# Nanobody variants against a Verrucomicrobiota ACT domain-containing protein

The target is an ACT domain-containing protein from Verrucomicrobiota.

Target sequence: MEKAAIETSVPDPVKQFSIFMENKVGRLSDICRLFDEHQIHILALTTLDTTDCAITRVVVDDPQQARELLWEHSIAFSESEILAVEISGEHDVHRVLASLLQTEINVHYIYAFVSRPHGKSALAMNIEDMELAVHILNTHSHRVLSQRDISR

Starting nanobody, numbered sequentially rather than by an antibody scheme: EVQLVESGGGLVKPGGSLRLSCAASGFTVSDYTMAWFRQAPGKEREFVSAILKGGPPHYARSVKGRFTISRDNAKNSLYLQMNSLRAEDTAVYYCAASSRLGDLNKPEYYDYWGQGTLVTVSS

Predicted complex (target, then binder):
């Protein structure tokens, strides 16, 4: 099997951390403060609350330091790759979603960046077939972001 | 001395069920994050499920809804109930443990490992 035979993948994909916390007041604020104290900037964030725990998904500008920091503080997490795509306003969101949905690619969840890498908005997406999704987005002239594009 | 010993693997037809056990010695399973990983021939070891010290289970998307992780503190054992088995579930299954929390999906965050038990799903 050939790897990267066509430029359909993004080198250095964006990392996402799913952080698993007990459902206690102040836990999210504690994580944010911990990252801020170490100058790790949260670029995108979403939270899903369950009966027994909260799941906070973050994209950060320094995944290596974030990983080590979560480990040092005995915080349970899951690191994964996520599709990040640049958008140029609200109409661009529709075009991105339409491109993916018409090809029957399953998008598991989406959230917005709170920062504007290179001055533009972006979406973070967990998606079933990342290689195909990147190919389709590139074909429709959407810019897929790498971790290098968003890190300092 | 810490030991983890898996058992319960075997041959099963697609759609069948199997229950894996992992007997622990040298530590108390309730004080640790416990997990199951699996490795198919020629592939990397992959995360299946974990159960945290506090009790919440976590599952890989490929097994969620079909597999159930549990532990029995009285027997100091970890279990994996596998239902609706598919050919792609064929692998050696490993029990793992860590005293610290970290990336639940990554083998390098687990301190102790068993030797594995083979599960074969075949017609």
């Amino acid at each position: 099997m050939e790897k990267a035979a066509i430029e359909t993948s993004v080198p250095d994909p964006v990392k996402q951390f799913s952080i698993f916390m007990e459902n206690k007041v102040g836990r999210l604020s504690d994580i944010c403060r911990l990252f801020d104290e170490h100058q790790i900037h949260i670029l995108a964030l979403t939270t899903l609350d369950t009966t027994d725990c909260a799941i906070t998904r973050v994209v950060v500008d320094d995944p290596q330091q974030a990983r080590e920091l979560l480990w040092e503080h005995s915080i349970a997490f899951s690191e994964s790759e996520i599709l990040a795509v640049e958008i140029s306003g609200e109409h661009d969101v529709h075009r991105v979603l339409a491109s993916l949905l018409q090809t029957e690619i399953n998008v598991h969840y989406i959230y917005a960046f709170v920062s504007r890498p290179h001055g533009k908005s972006a979406l973070a997406m967990n998606i079933e077939d990342m290689e195909l999704a990147v190919h389709i987005l590139n074909t429709h002239s959407h810019r897929v972001l790498s971790q290098r594009d968003i890190s300092r | 001395e810490v030991q983890l010993v898996e058992s319960g693997g075997g041959l099963v037809k697609p759609g069948g069920s199997l229950r894996l056990s992992c007997a622990a010695s040298g530590f108390t399973v309730s004080d640790y994050t416990m997990a199951w990983f699996r490795q198919a021939p020629g592939k990397e070891r992959e995360f299946v499920s974990a159960i945290l010290k506090g009790g919440p289970p976590h599952y890989a998307r490929s097994v969620k809804g079909r597999f159930t992780i549990s532990r029995d503190n009285a027997k100091n054992s970890l279990y994996l109930q596998m239902n609706s088995l598919r050919a792609e579930d064929t692998a050696v299954y490993y029990c793992a443990a860590s005293s610290r929390l970290g990336d639940l999906n990554k083998p390098e965050y687990y301190d102790y490992w068993g030797q594995g038990t083979l599960v074969t799903v075949s017609s």

All structures and outcomes here are computed predictions, not measurements, and real binding may differ.

## 1. Pro56Met

Pro56, in the binder's CDR2, has no consistent contact with the target. Changing it to methionine is favored by the calculation, and this variant becomes the working design.

Met56 lies against target Phe20, Glu22, Cys53 and Ile55. Binder Leu52 now meets Glu22 too, and the backbone at binder positions 54 to 56 hydrogen bonds to it. The flexible side chain probably fills a largely nonpolar patch, while removing proline frees a backbone NH for bonding.

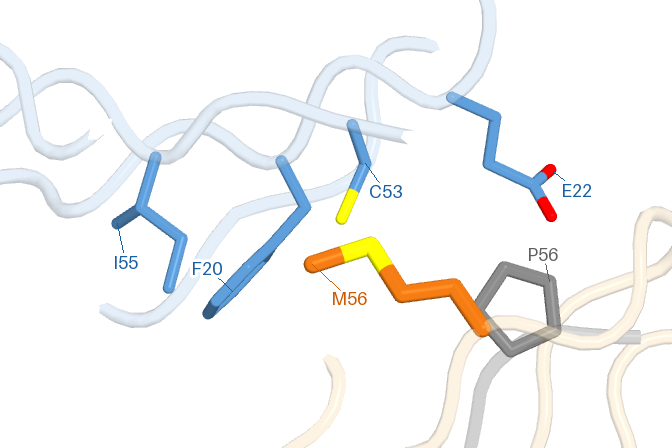
Pro56Met, with the old side chain gray, the new one orange, and target Phe20, Glu22, Cys53 and Ile55 blue. The close-ups each come from a single predicted structure, whose polar contacts are dashed; the description keeps to bonds found in a majority of the models.

## 2. Leu101Phe

In CDR3, Leu101 rests on target Ser74, Ile75 and Ala76. With phenylalanine there, computed binding is essentially unchanged, so leucine stays.

Phe101 covers the same residues and adds a backbone hydrogen bond to Ser74. The site seems to have room for a ring but little to gain from it.

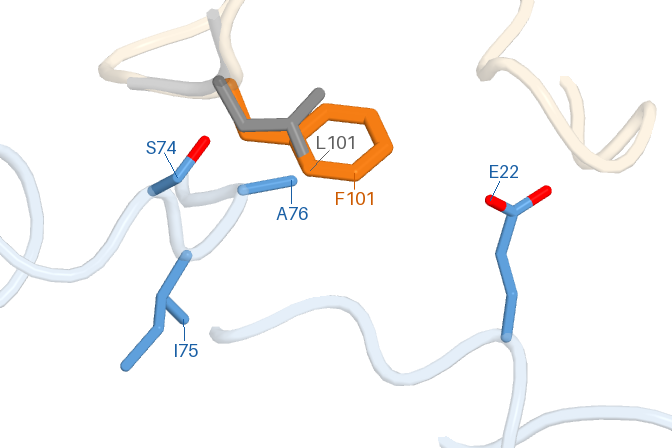
Leu101Phe beside target Glu22, Ser74, Ile75 and Ala76.

## 3. Asn105Asp

This variant puts aspartate in place of CDR3 Asn105, which hydrogen bonds to target Ser78. Computed binding goes down sharply, and the change is dropped.

Asp105 finds no lasting contact and the binder shifts, losing the hydrogen bonds from its Gly55 and Met56 to target Glu22 and from its Arg61 to target Asn126. Added negative charge may be unwelcome where binder Asp103 already lies near target Glu79.

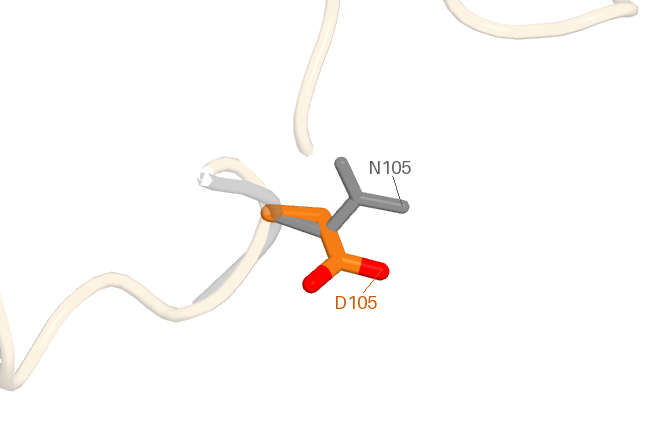
Asn105Asp, with the previous binder superimposed on the variant's pose.

## 4. Asp103Leu

Asp103 in CDR3 touches target Phe77 and Ser78 and hydrogen bonds to the backbone of Glu79, despite their like charges. Leucine here is strongly disfavored by the calculation, and aspartate is kept.

The variant cannot be placed reliably on the target, so its contacts are unknown. The backbone hydrogen bond, which a leucine side chain cannot make, plausibly outweighs any charge repulsion.

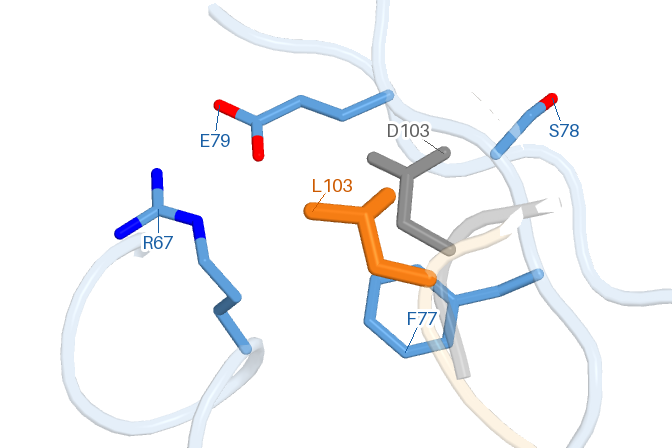
Asp103Leu with target Arg67, Phe77, Ser78 and Glu79.

## 5. Arg100Asn

Asparagine replaces CDR3 Arg100, which leans against target Trp71. The result is a poorer predicted binder, leaving the working design as it was.

Asn100 still reaches Trp71, so touching it is apparently not enough. A short, neutral amide may be a weak substitute for a long, positively charged side chain beside an aromatic ring.

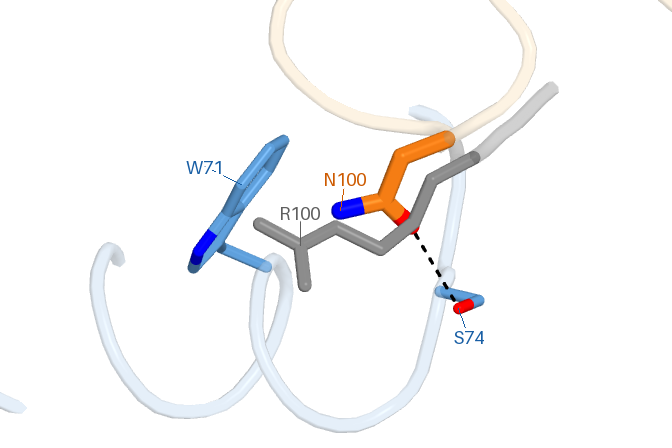
Arg100Asn next to target Trp71 and Ser74.

## 6. Tyr109Phe

Tyr109, further along CDR3, also sits against target Trp71, and changing it to phenylalanine removes only its hydroxyl. Computed binding goes down by a large margin, and tyrosine remains.

The ring still meets Trp71, but binder Arg100 loses that contact, Leu101 leaves target Ile75, and Asp103 loses its bond to the target Glu79 backbone. New contacts from binder Leu52 to target Phe20 and from binder Arg61 to the target Ile127 backbone do not compensate. The hydroxyl may help shape CDR3, though it shows no bond to the target itself.

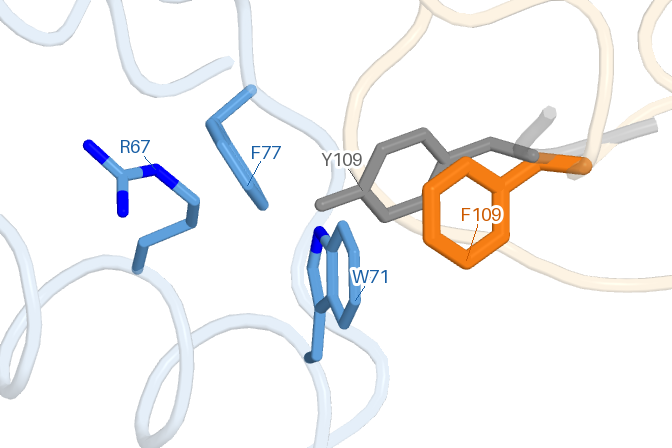
Tyr109Phe among target Arg67, Trp71 and Phe77.

## 7. Leu104Val

CDR3 Leu104 contacts target Phe20 and Ala76 and pairs its backbone with that of Phe77. The calculation has no clear preference when it is shortened to valine, so the working design retains leucine.

Val104 gives up Ala76 but keeps Phe20 and the backbone hydrogen bond, while binder Leu52 gains contact with Phe20. Together these may make up for the smaller side chain.

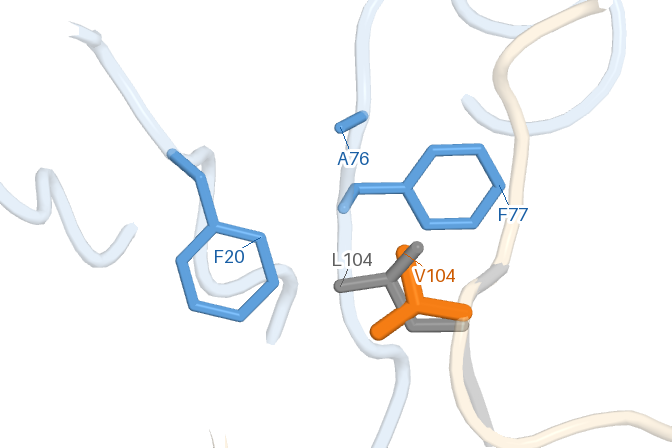
Leu104Val with target Phe20, Ala76 and Phe77.

## 8. Pro57Thr

Threonine takes the place of Pro57, a CDR2 residue without a regular partner on the target. Computed binding goes up, and Thr57 joins Met56 in the working design.

The new residue only grazes target Asp52. Meanwhile binder Leu52 loses target Ala76, and the Gly55 backbone loses its bond to target Glu22. These contacts do not explain the gain, although releasing proline's restraint on the loop might contribute.

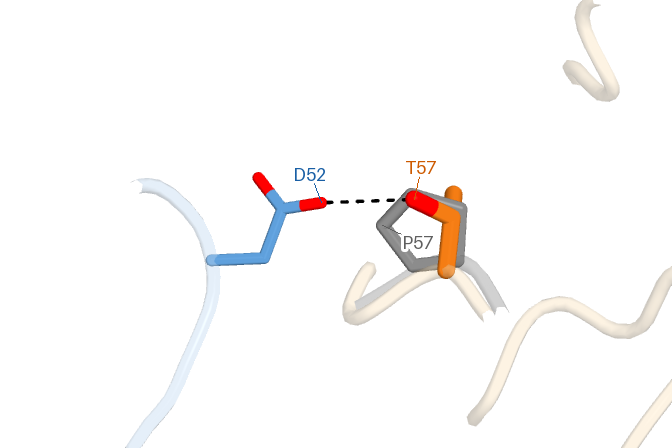
Pro57Thr and target Asp52.

## 9. Gly102Phe

Gly102 in CDR3 hydrogen bonds to target Phe77, backbone to backbone. Introducing phenylalanine makes a far poorer predicted binder, which is set aside.

No dependable binding arrangement emerges. A likely reason is that the close approach of the backbones leaves no room for a bulky ring, or that the loop needs a conformation suited to glycine.

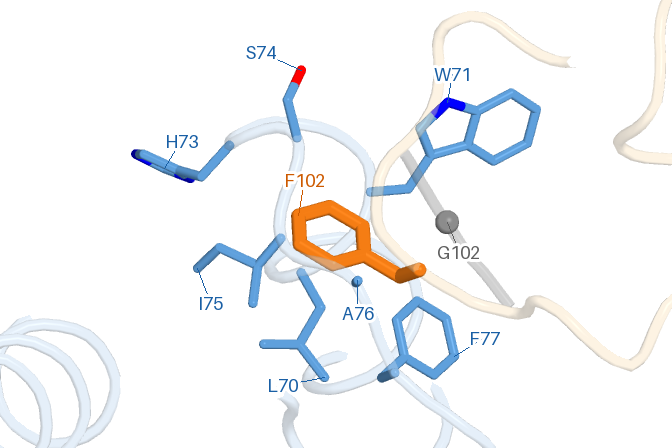
Gly102Phe superimposed on the earlier design's pose, with target Leu70, Trp71 and His73 through Phe77.

## 10. Arg100Met

In the current working design, binder Arg100 both lies on target Trp71 and hydrogen bonds to its backbone. A change to methionine is heavily disfavored by the calculation and is not carried forward.

Met100 keeps the packing without the hydrogen bond, and binder Met56 picks up contact with target Ile55. Taken with the asparagine variant, this suggests that neither length nor polarity alone replaces arginine's combination of reach, charge and hydrogen bond donors.

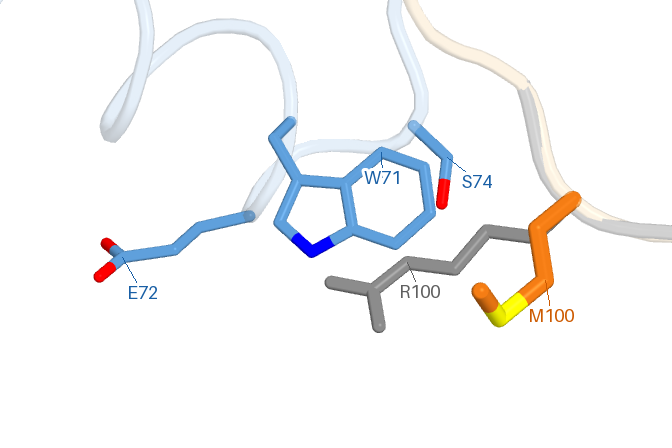
Arg100Met beside target Trp71, Glu72 and Ser74.

## 11. Tyr109Asp

Here binder Tyr109, the aromatic neighbor of target Trp71, becomes aspartate. Computed binding falls steeply, so the working design keeps tyrosine.

Asp109 hardly reaches Trp71. Binder Asp103 loses target Ser78 and its bond to the Glu79 backbone, and binder Leu104 loses target Ala76, although Met56 gains target Ile55. A small, charged group probably can neither cover the tryptophan nor support the rest of CDR3.

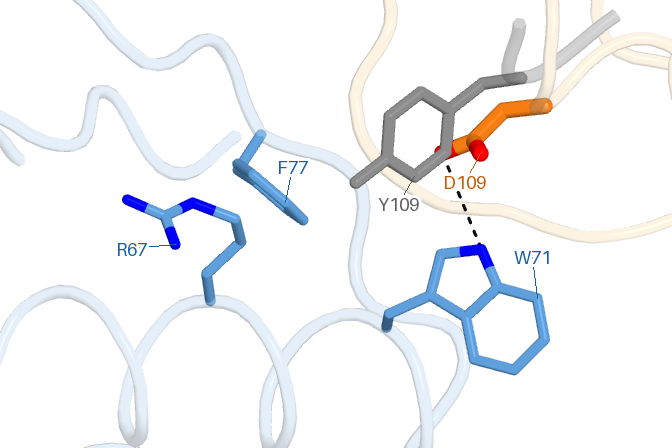
Tyr109Asp with target Arg67, Trp71 and Phe77.

## 12. Leu101Pro

Proline is substituted for binder Leu101, which spans target Ser74, Ile75 and Ala76. This variant is a better predicted binder and becomes the working design, with Met56 and Thr57 retained.

Pro101 touches Ser74 and Ala76 but not Ile75. In CDR2, Leu52 regains target Ala76, Gly55 bonds again to target Glu22, and Met56 meets target Ile55. Since the larger phenylalanine makes little difference here, the benefit may come from proline holding CDR3 in a suitable shape.

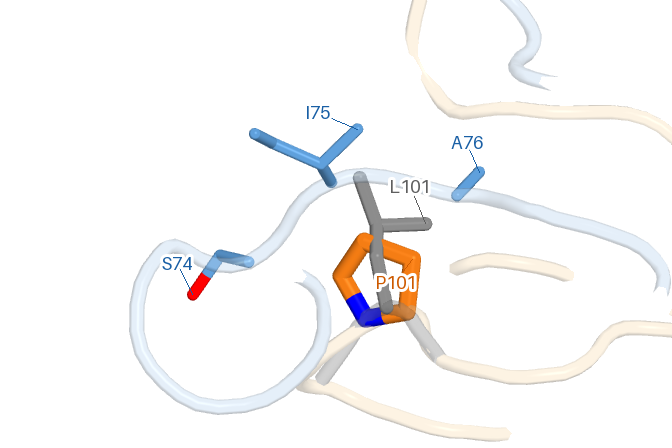
Leu101Pro alongside target Ser74, Ile75 and Ala76.

## 13. Ser99Lys

Ser99 in CDR3 makes no persistent target contact. Computed binding stays about level when it becomes lysine, and the change is not adopted.

Lys99 also finds no stable partner, which is probably why its extra length and charge matter little.

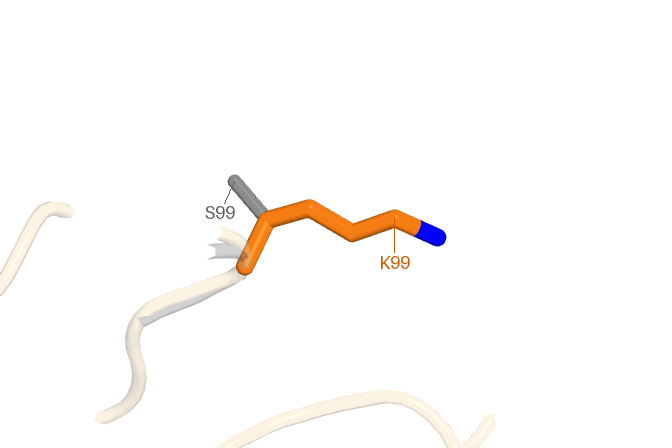
Ser99Lys in the binder's CDR3.

## 14. Tyr109Leu

This change swaps the ring of binder Tyr109, which rests on target Trp71, for leucine's branched side chain. It is disfavored by the calculation, and Tyr109 stays.

Leu109 maintains contact with Trp71, and new hydrogen bonds link binder His58 to target Ser78 and binder Asn105 to the target Glu79 backbone. However, binder Arg100 and Asp103 lose their bonds to the backbones of target Glu72 and Glu79, respectively, and Leu104 leaves target Ala76. Every replacement tried for Tyr109 costs that Asp103 bond, suggesting that the whole tyrosine helps position the loop.

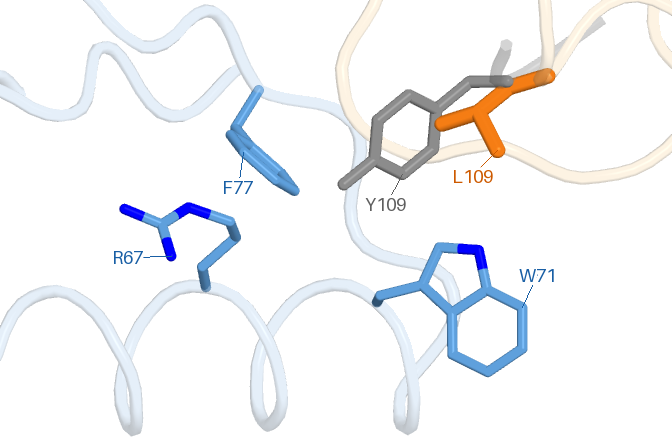
Tyr109Leu near target Arg67, Trp71 and Phe77.

## 15. Arg100Gly

Binder Arg100 now lies against target Trp71 and hydrogen bonds to the backbones of Trp71 and Glu72. With glycine in its place, computed binding goes down, and arginine is retained.

Gly100 only brushes Trp71, and binder Pro101 loses target Ser74. Losing arginine's interactions is the likely cost, though the contacts do not explain why the drop is milder than with methionine, which is tried in a different working design.

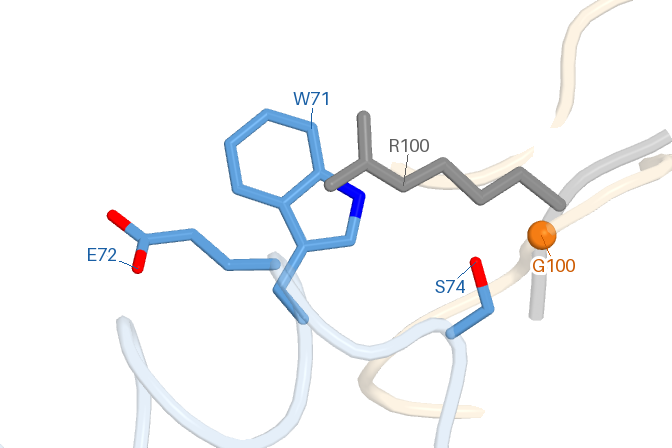
Arg100Gly with target Trp71, Glu72 and Ser74.

## The final design and what the target wants

The best design overall combines Pro56Met, Pro57Thr and Leu101Pro and is a far better predicted binder than the start.

Final sequence: EVQLVESGGGLVKPGGSLRLSCAASGFTVSDYTMAWFRQAPGKEREFVSAILKGGMTHYARSVKGRFTISRDNAKNSLYLQMNSLRAEDTAVYYCAASSRPGDLNKPEYYDYWGQGTLVTVSS

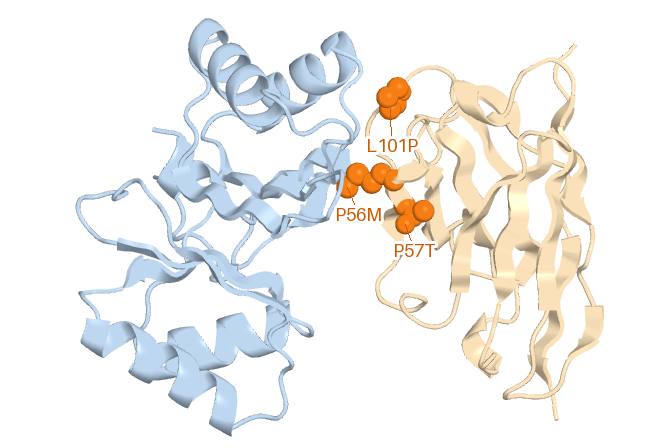
The final complex, with the target pale blue, the binder pale orange, and the side chains from Pro56Met, Pro57Thr and Leu101Pro as orange spheres.

The predictions favor a CDR3 that follows the target from Trp71 to Glu79. Binder Arg100 and Tyr109 meet Trp71, and each is preferred over every substitute tried. Gly102 and Leu104 pair with the target Phe77 backbone, while the polar side chains of Asp103 and Asn105 bond to the target Glu79 backbone and Ser78, respectively. Rigid proline is favored at binder position 101, whereas 104 accepts leucine or valine and 99 accepts serine or lysine.

In CDR2, the predictions favor flexible, nonpolar Met56 on the patch around target Phe20, Cys53 and Ile55, threonine at 57, and a backbone able to bond to target Glu22. Binder Leu52 and His58 add nearby packing, and framework Arg61 reaches target His108 and Asn126, but no variant tests those binder positions.

For predicted binding, the things to avoid are proline at 56 or 57, a bulky ring at 102, a nonpolar replacement at 103 and negative charge at 105, along with substitutes at 100 or 109 that merely keep in touch with target Trp71.